# Nanobody recognition of a DUF2795 protein

The target is a DUF2795 domain-containing protein from Streptomycetaceae.

Target sequence: MDSAVHALRGRGLNPTDLHIALAGITYPARPSELADYARQRNADEQLVALLAALPDMPIVGPNQVCMAVFGRHAQIQGNP

Starting nanobody, numbered sequentially like the target: QVQLQESGGGLVQAGGSLRLSCAASGSISNALYLTWYRQAPGKQREWVATMFLSGFIMYASSVEGRFTLSRDNAKNTVYLQMNSLKPEDTAVYYCNLHDLSGNYWGQGTQVTVSS

All structures and binding effects here come from computation, not measurement.

## 1. T35→R

Relative to the starting template, T35→R weakens the predicted interaction. The binder's T35, in CDR1, only grazes target P55, and with arginine the complex cannot be modelled reliably. A long, charged side chain probably fits poorly beside this nonpolar ring.

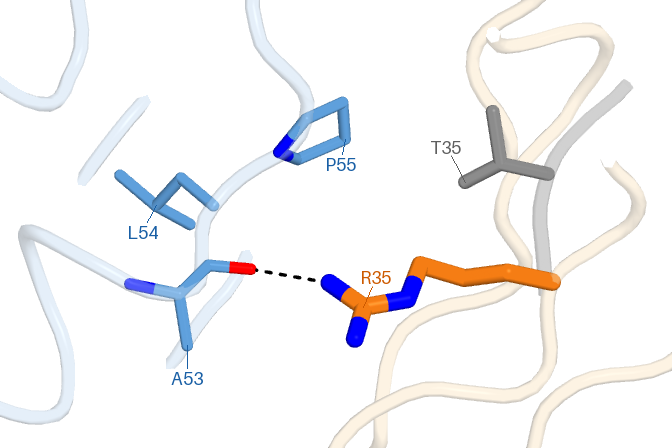
T35→R near target A53, L54 and P55, with the old side chain gray, the new one orange and target residues blue. Each close-up shows one of several predicted models, with close polar atoms joined by dashes; only those that persist from model to model count as bonds in the text.

## 2. F52→L + L53→F

Versus the template, F52→L + L53→F is predicted to bind about equally well. The binder shifts: in CDR2, residue 52 trades target P55 and M57 for M67 while keeping A68, and residue 53 moves from target A4 to V5 and G71. Binder Y33 switches its hydrogen bond from the backbone of target L50 to that of A68. Gains and losses seem to cancel, and the template stays.

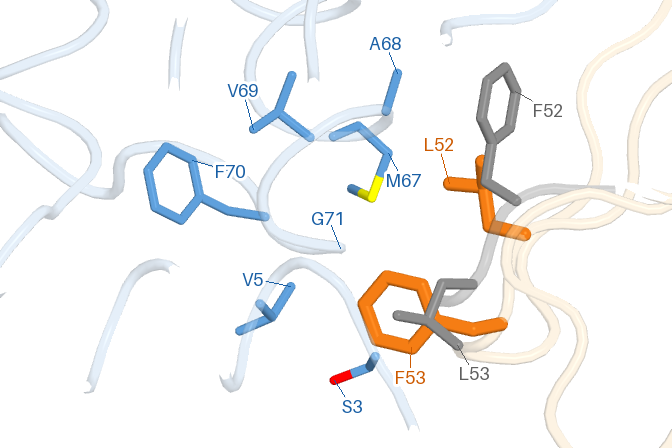
F52→L + L53→F with target V5, M67, A68 and G71.

## 3. L32→V + G55→S

The next mutant is L32→V + G55→S, and its computed binding is stronger than the template's. The shorter valine in CDR1 rests against target L50 instead of A4, and the backbone of binder S54 gains a hydrogen bond to target D2. Binder residue 55 makes no lasting contact before or after, although an indirect contribution remains possible. This mutant becomes the template.

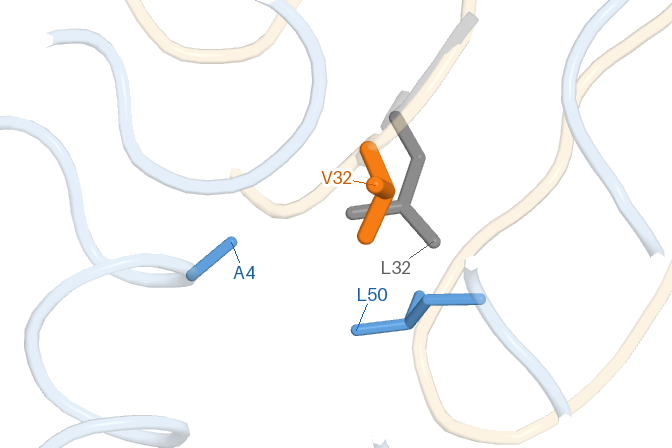
L32→V with target A4 and L50.

## 4. L53→M + S54→P + F56→Y

With L53→M + S54→P + F56→Y, predicted binding deteriorates sharply, and no dependable complex emerges. In the template's CDR2, L53 lies against target D2, A4 and V5, and F56 against M67. Proline lacks a backbone NH and restricts loop shape, so it could disrupt the bond from binder S54 to D2, though no change is isolated.

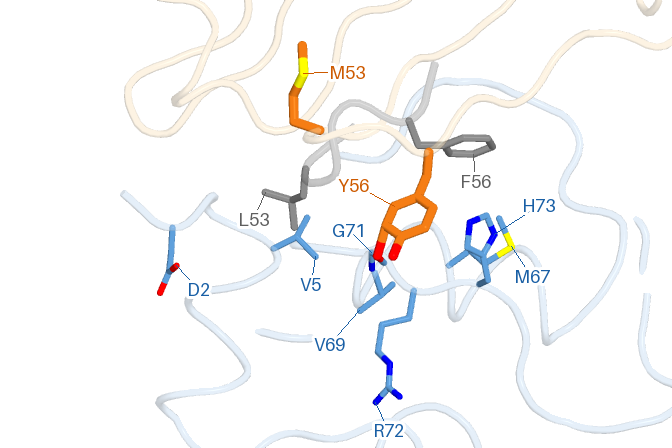
L53→M and F56→Y near target D2, V5, M67 and G71.

## 5. L53→A

Relative to the template, L53→A strengthens the predicted interaction. Where leucine leaned on target D2, A4 and V5, alanine just brushes D2 and A4, while binder V32 gains contact with A4. Less bulk apparently lets CDR1 settle against the target's first helix. The change is carried forward.

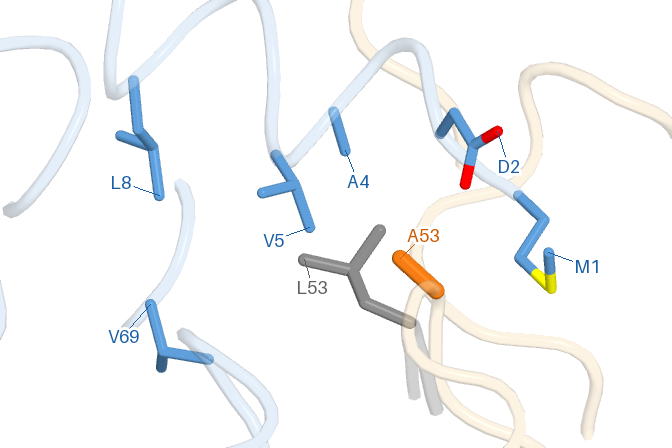
L53→A with target D2, A4 and V5.

## 6. S29→A + T50→F + S54→N

Versus the template, S29→A + T50→F + S54→N is expected to bind far worse, with no credible placement. Binder S29 and S54 were peripheral, skimming target M1 and the M67/G71 region respectively, whereas T50 sat against P55. A phenyl ring may crowd that spot in this arrangement, but the changes cannot be separated.

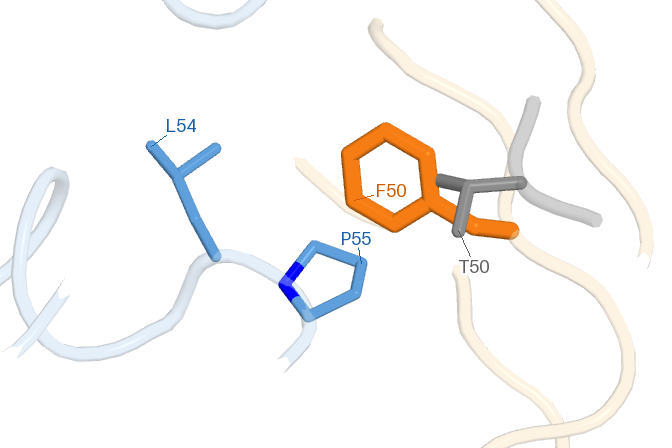
T50→F beside target L54 and P55.

## 7. S29→T + F56→Y + M58→F

For S29→T + F56→Y + M58→F, modelled binding is much weaker than the template's. Binder F58 keeps methionine's partners, target M57 and Q64; Y56 adds target G71 to M67; and T29 stays marginal. Binder V32 loses target A4, but the contacts hardly explain so large a decline.

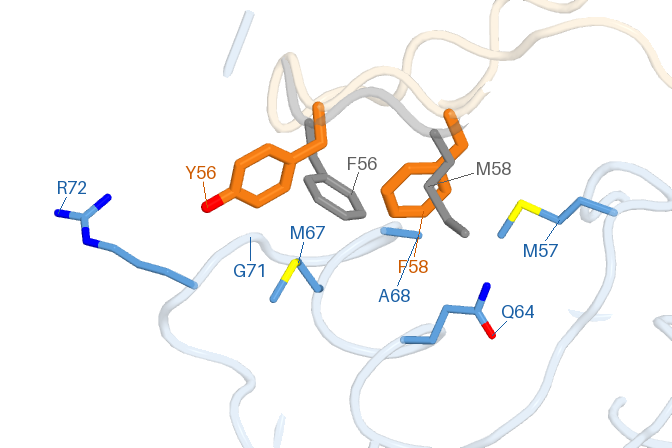
F56→Y and M58→F with target M57, Q64, M67 and G71.

## 8. F52→N + H98→L

With F52→N + H98→L, predicted binding falls steeply and the binder's position becomes uncertain. Binder F52 covered target P55, M57 and A68, and H98 in CDR3 met target A53. The mutant may give up both supports without finding replacements.

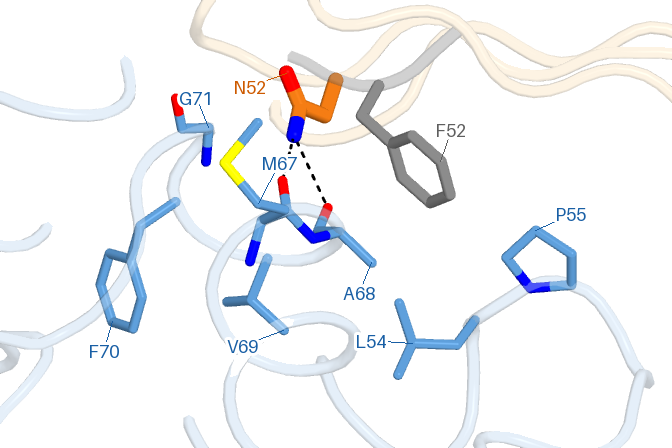
F52→N near target P55, M67 and A68.

## 9. T50→D + S55→A + M58→I

Relative to the template, T50→D + S55→A + M58→I makes the computed interaction far weaker, leaving no trustworthy complex. Aspartate would put a charge against target P55, and branched isoleucine replaces the flexible methionine lying on target M57 and Q64. Either could be costly; binder S55 had no persistent contact to lose.

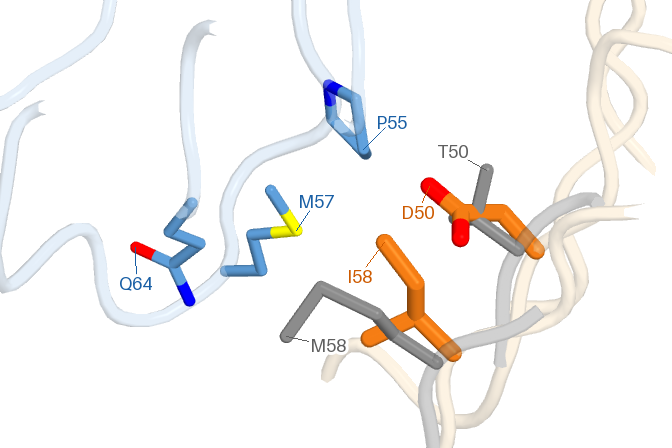
T50→D and M58→I laid onto the template's pose, with target P55, M57 and Q64.

## 10. T50→F + S54→N

Versus the template, T50→F + S54→N is predicted to bind much worse, again without a settled placement. This is mutant 6 without S29→A, so that change is not needed for the loss. The remaining pair, facing target P55 and M67/G71, appears incompatible with this template.

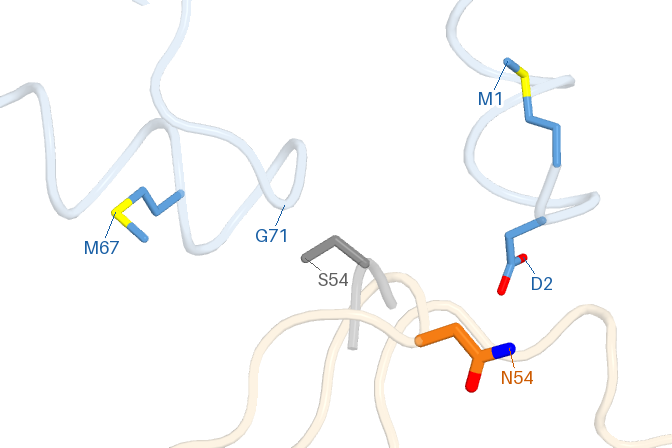
S54→N near target D2, M67 and G71.

## 11. F52→V + L100→W

For F52→V + L100→W, expected binding is far below the template's, and the complex is poorly defined. Valine probably cannot span target P55, M57 and A68 as binder F52 does. Tryptophan also adds bulk in CDR3, where leucine lightly touched the helical target residues A7, Q46 and L50.

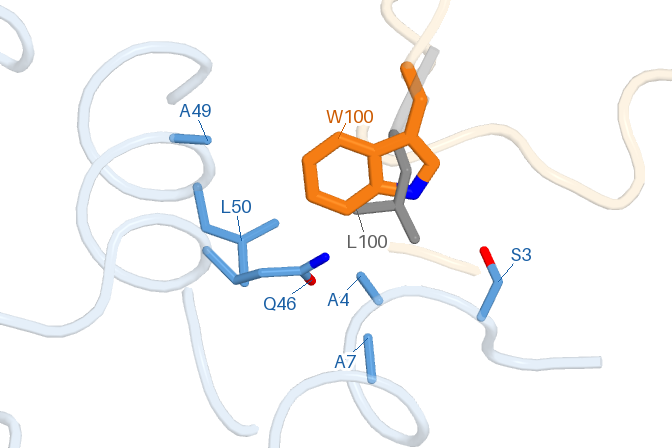
L100→W near target A7, Q46 and L50.

## 12. V32→A + Y33→E + S54→G

With V32→A + Y33→E + S54→G, predicted binding drops heavily and no reliable model results. Binder Y33 hydrogen-bonded to the backbone of target L50 and lay along A53, L54 and P55, a nonpolar stretch that glutamate would likely suit poorly. Alanine also trims the side chain meeting target A4 and L50, and glycine may loosen CDR2.

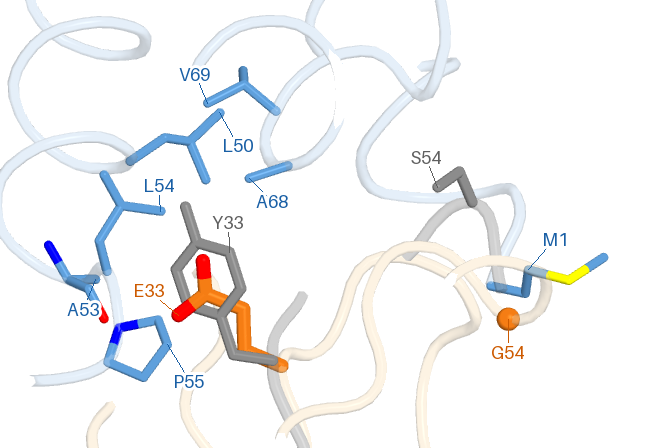
Y33→E and S54→G laid onto the template's pose, with target L50, A53, L54 and P55.

## 13. F52→L

Relative to the template, F52→L greatly weakens the predicted interaction, and the binder has no clear position. Leucine evidently cannot replace the ring against target P55, M57 and A68 here. Its tolerance in mutant 2 may have depended on the accompanying F53 or the earlier template.

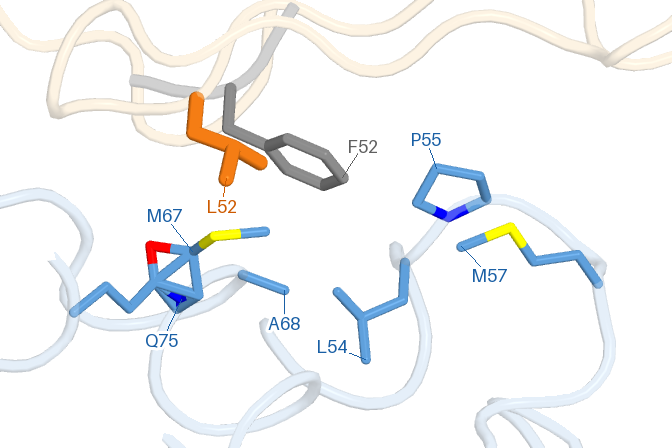
F52→L near target P55, M57 and A68.

## 14. A53→N + M58→A + H98→L

Versus the template, A53→N + M58→A + H98→L binds far worse in the prediction. The binder shifts, and the new side chains make only glancing contact: N53 with target G71, A58 with M57 and Q64, and L98 with V5 and A53. Binder N30 loses its hydrogen bond to target S3, and V32 leaves target L50, suggesting a generally looser fit.

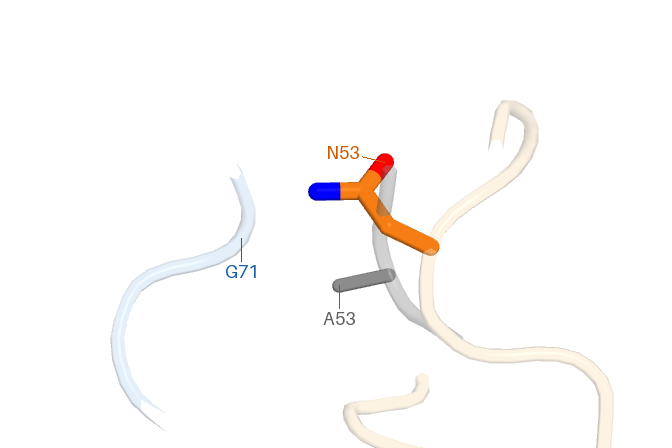
A53→N beside target G71, with the old binder laid onto the new pose.

## 15. S29→A + F52→N + S54→N

For S29→A + F52→N + S54→N, computed binding is stronger than the template's. The binder moves, and N52 replaces the ring's broad nonpolar contact with hydrogen bonds to the backbone of target M67 and A68. Binder N54, succeeding a marginal serine, bonds to the backbone of target F70, while A29 merely grazes target R9.

Asparagine amides suit the exposed backbone at a helix end. Each change appeared earlier in an unfavorable mutant, so the benefit probably depends on the combination. This becomes the template.

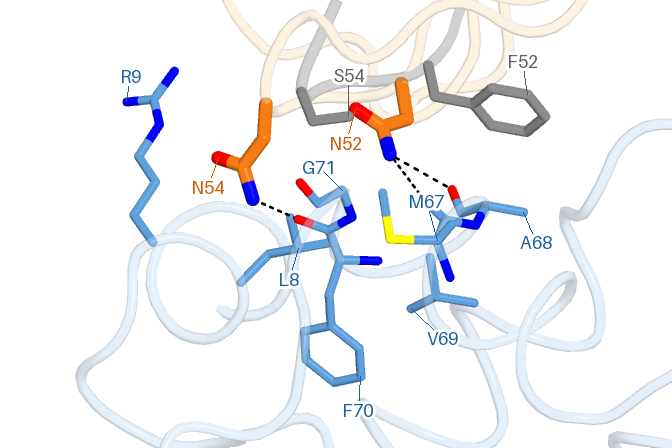
F52→N and S54→N with target M67, A68 and F70.

## 16. N52→M + N54→Y

With N52→M + N54→Y, predicted binding deteriorates severely, and no convincing complex forms. Methionine cannot donate the hydrogen bonds to target M67 and A68, and tyrosine is probably too long to reproduce the one to F70. The template stands.

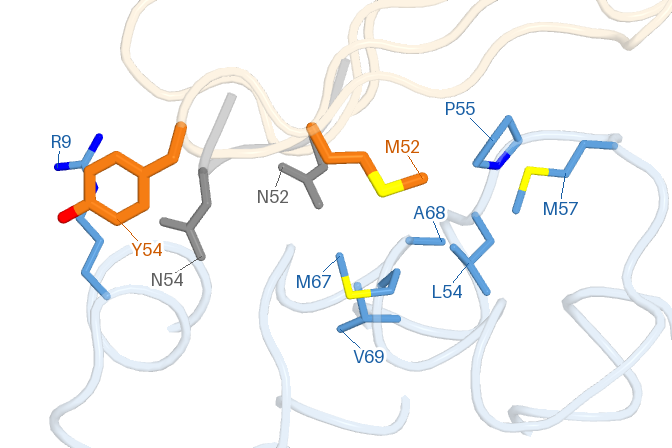
N52→M and N54→Y laid onto the template's pose, with target M67, A68 and V69.

## 17. N30→L + T50→F

Relative to the template, N30→L + T50→F strengthens the predicted interaction. Binder residue 30, previously just skimming target V5, now rests on D2 and S3, and F50 extends threonine's contact with target P55 to L54 and A68. As the binder shifts, its A29 gains a backbone-to-backbone hydrogen bond with target A4 and its V32 reaches target L8, although its Y37 loses a bond to target D56.

T50→F fared badly in mutants 6 and 10, where F52 was present. Plausibly, the smaller N52 leaves room for a ring at position 50, though N30→L may share the credit. Both changes are kept.

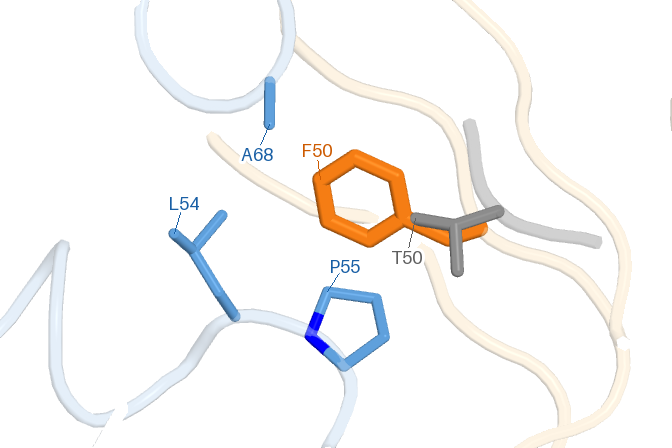
T50→F with target L54, P55 and A68.

## What the target favors

Mutant 17 is the best design overall, with a confidently modelled interface and far stronger predicted binding than the start. It carries S29→A + N30→L + L32→V + T50→F + F52→N + L53→A + S54→N + G55→S.

Final sequence: QVQLQESGGGLVQAGGSLRLSCAASGSIALAVYLTWYRQAPGKQREWVAFMNANSFIMYASSVEGRFTLSRDNAKNTVYLQMNSLKPEDTAVYYCNLHDLSGNYWGQGTQVTVSS

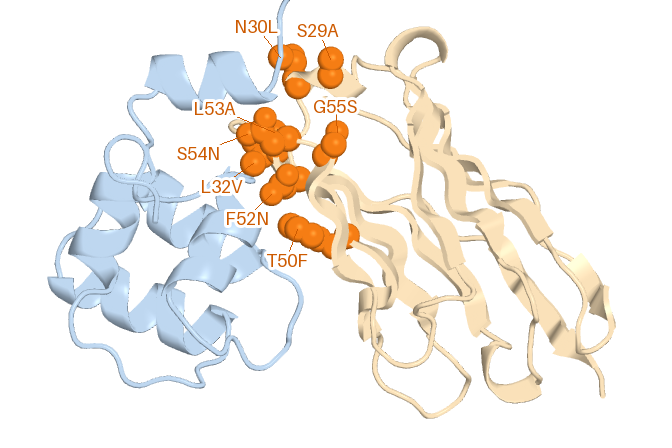
The final complex, target pale blue and binder pale orange, with side chains that differ from the start as orange spheres.

The predictions favor nonpolar cover for the target's L50–M57 stretch. Binder Y33 supplies a ring and a hydrogen bond to the L50 backbone, while W47, F50 and M58 surround target P55 and H98 meets target A53. At the helix end spanning target M67–F70, they favor short amides at binder positions 52 and 54, with F56 alongside.

Near the target's first helix, compact side chains at binder positions 29, 32 and 53 are preferred, with leucines at 30 and 100 adding contact. Only the benefit of A53 is shown in isolation.

The predictions disfavor arginine at binder position 35 and, less conclusively, acids at 33 or 50, proline at 54 and tryptophan at 100. They also argue against having rings at both 50 and 52, or removing the ring at 52 without compensating contacts.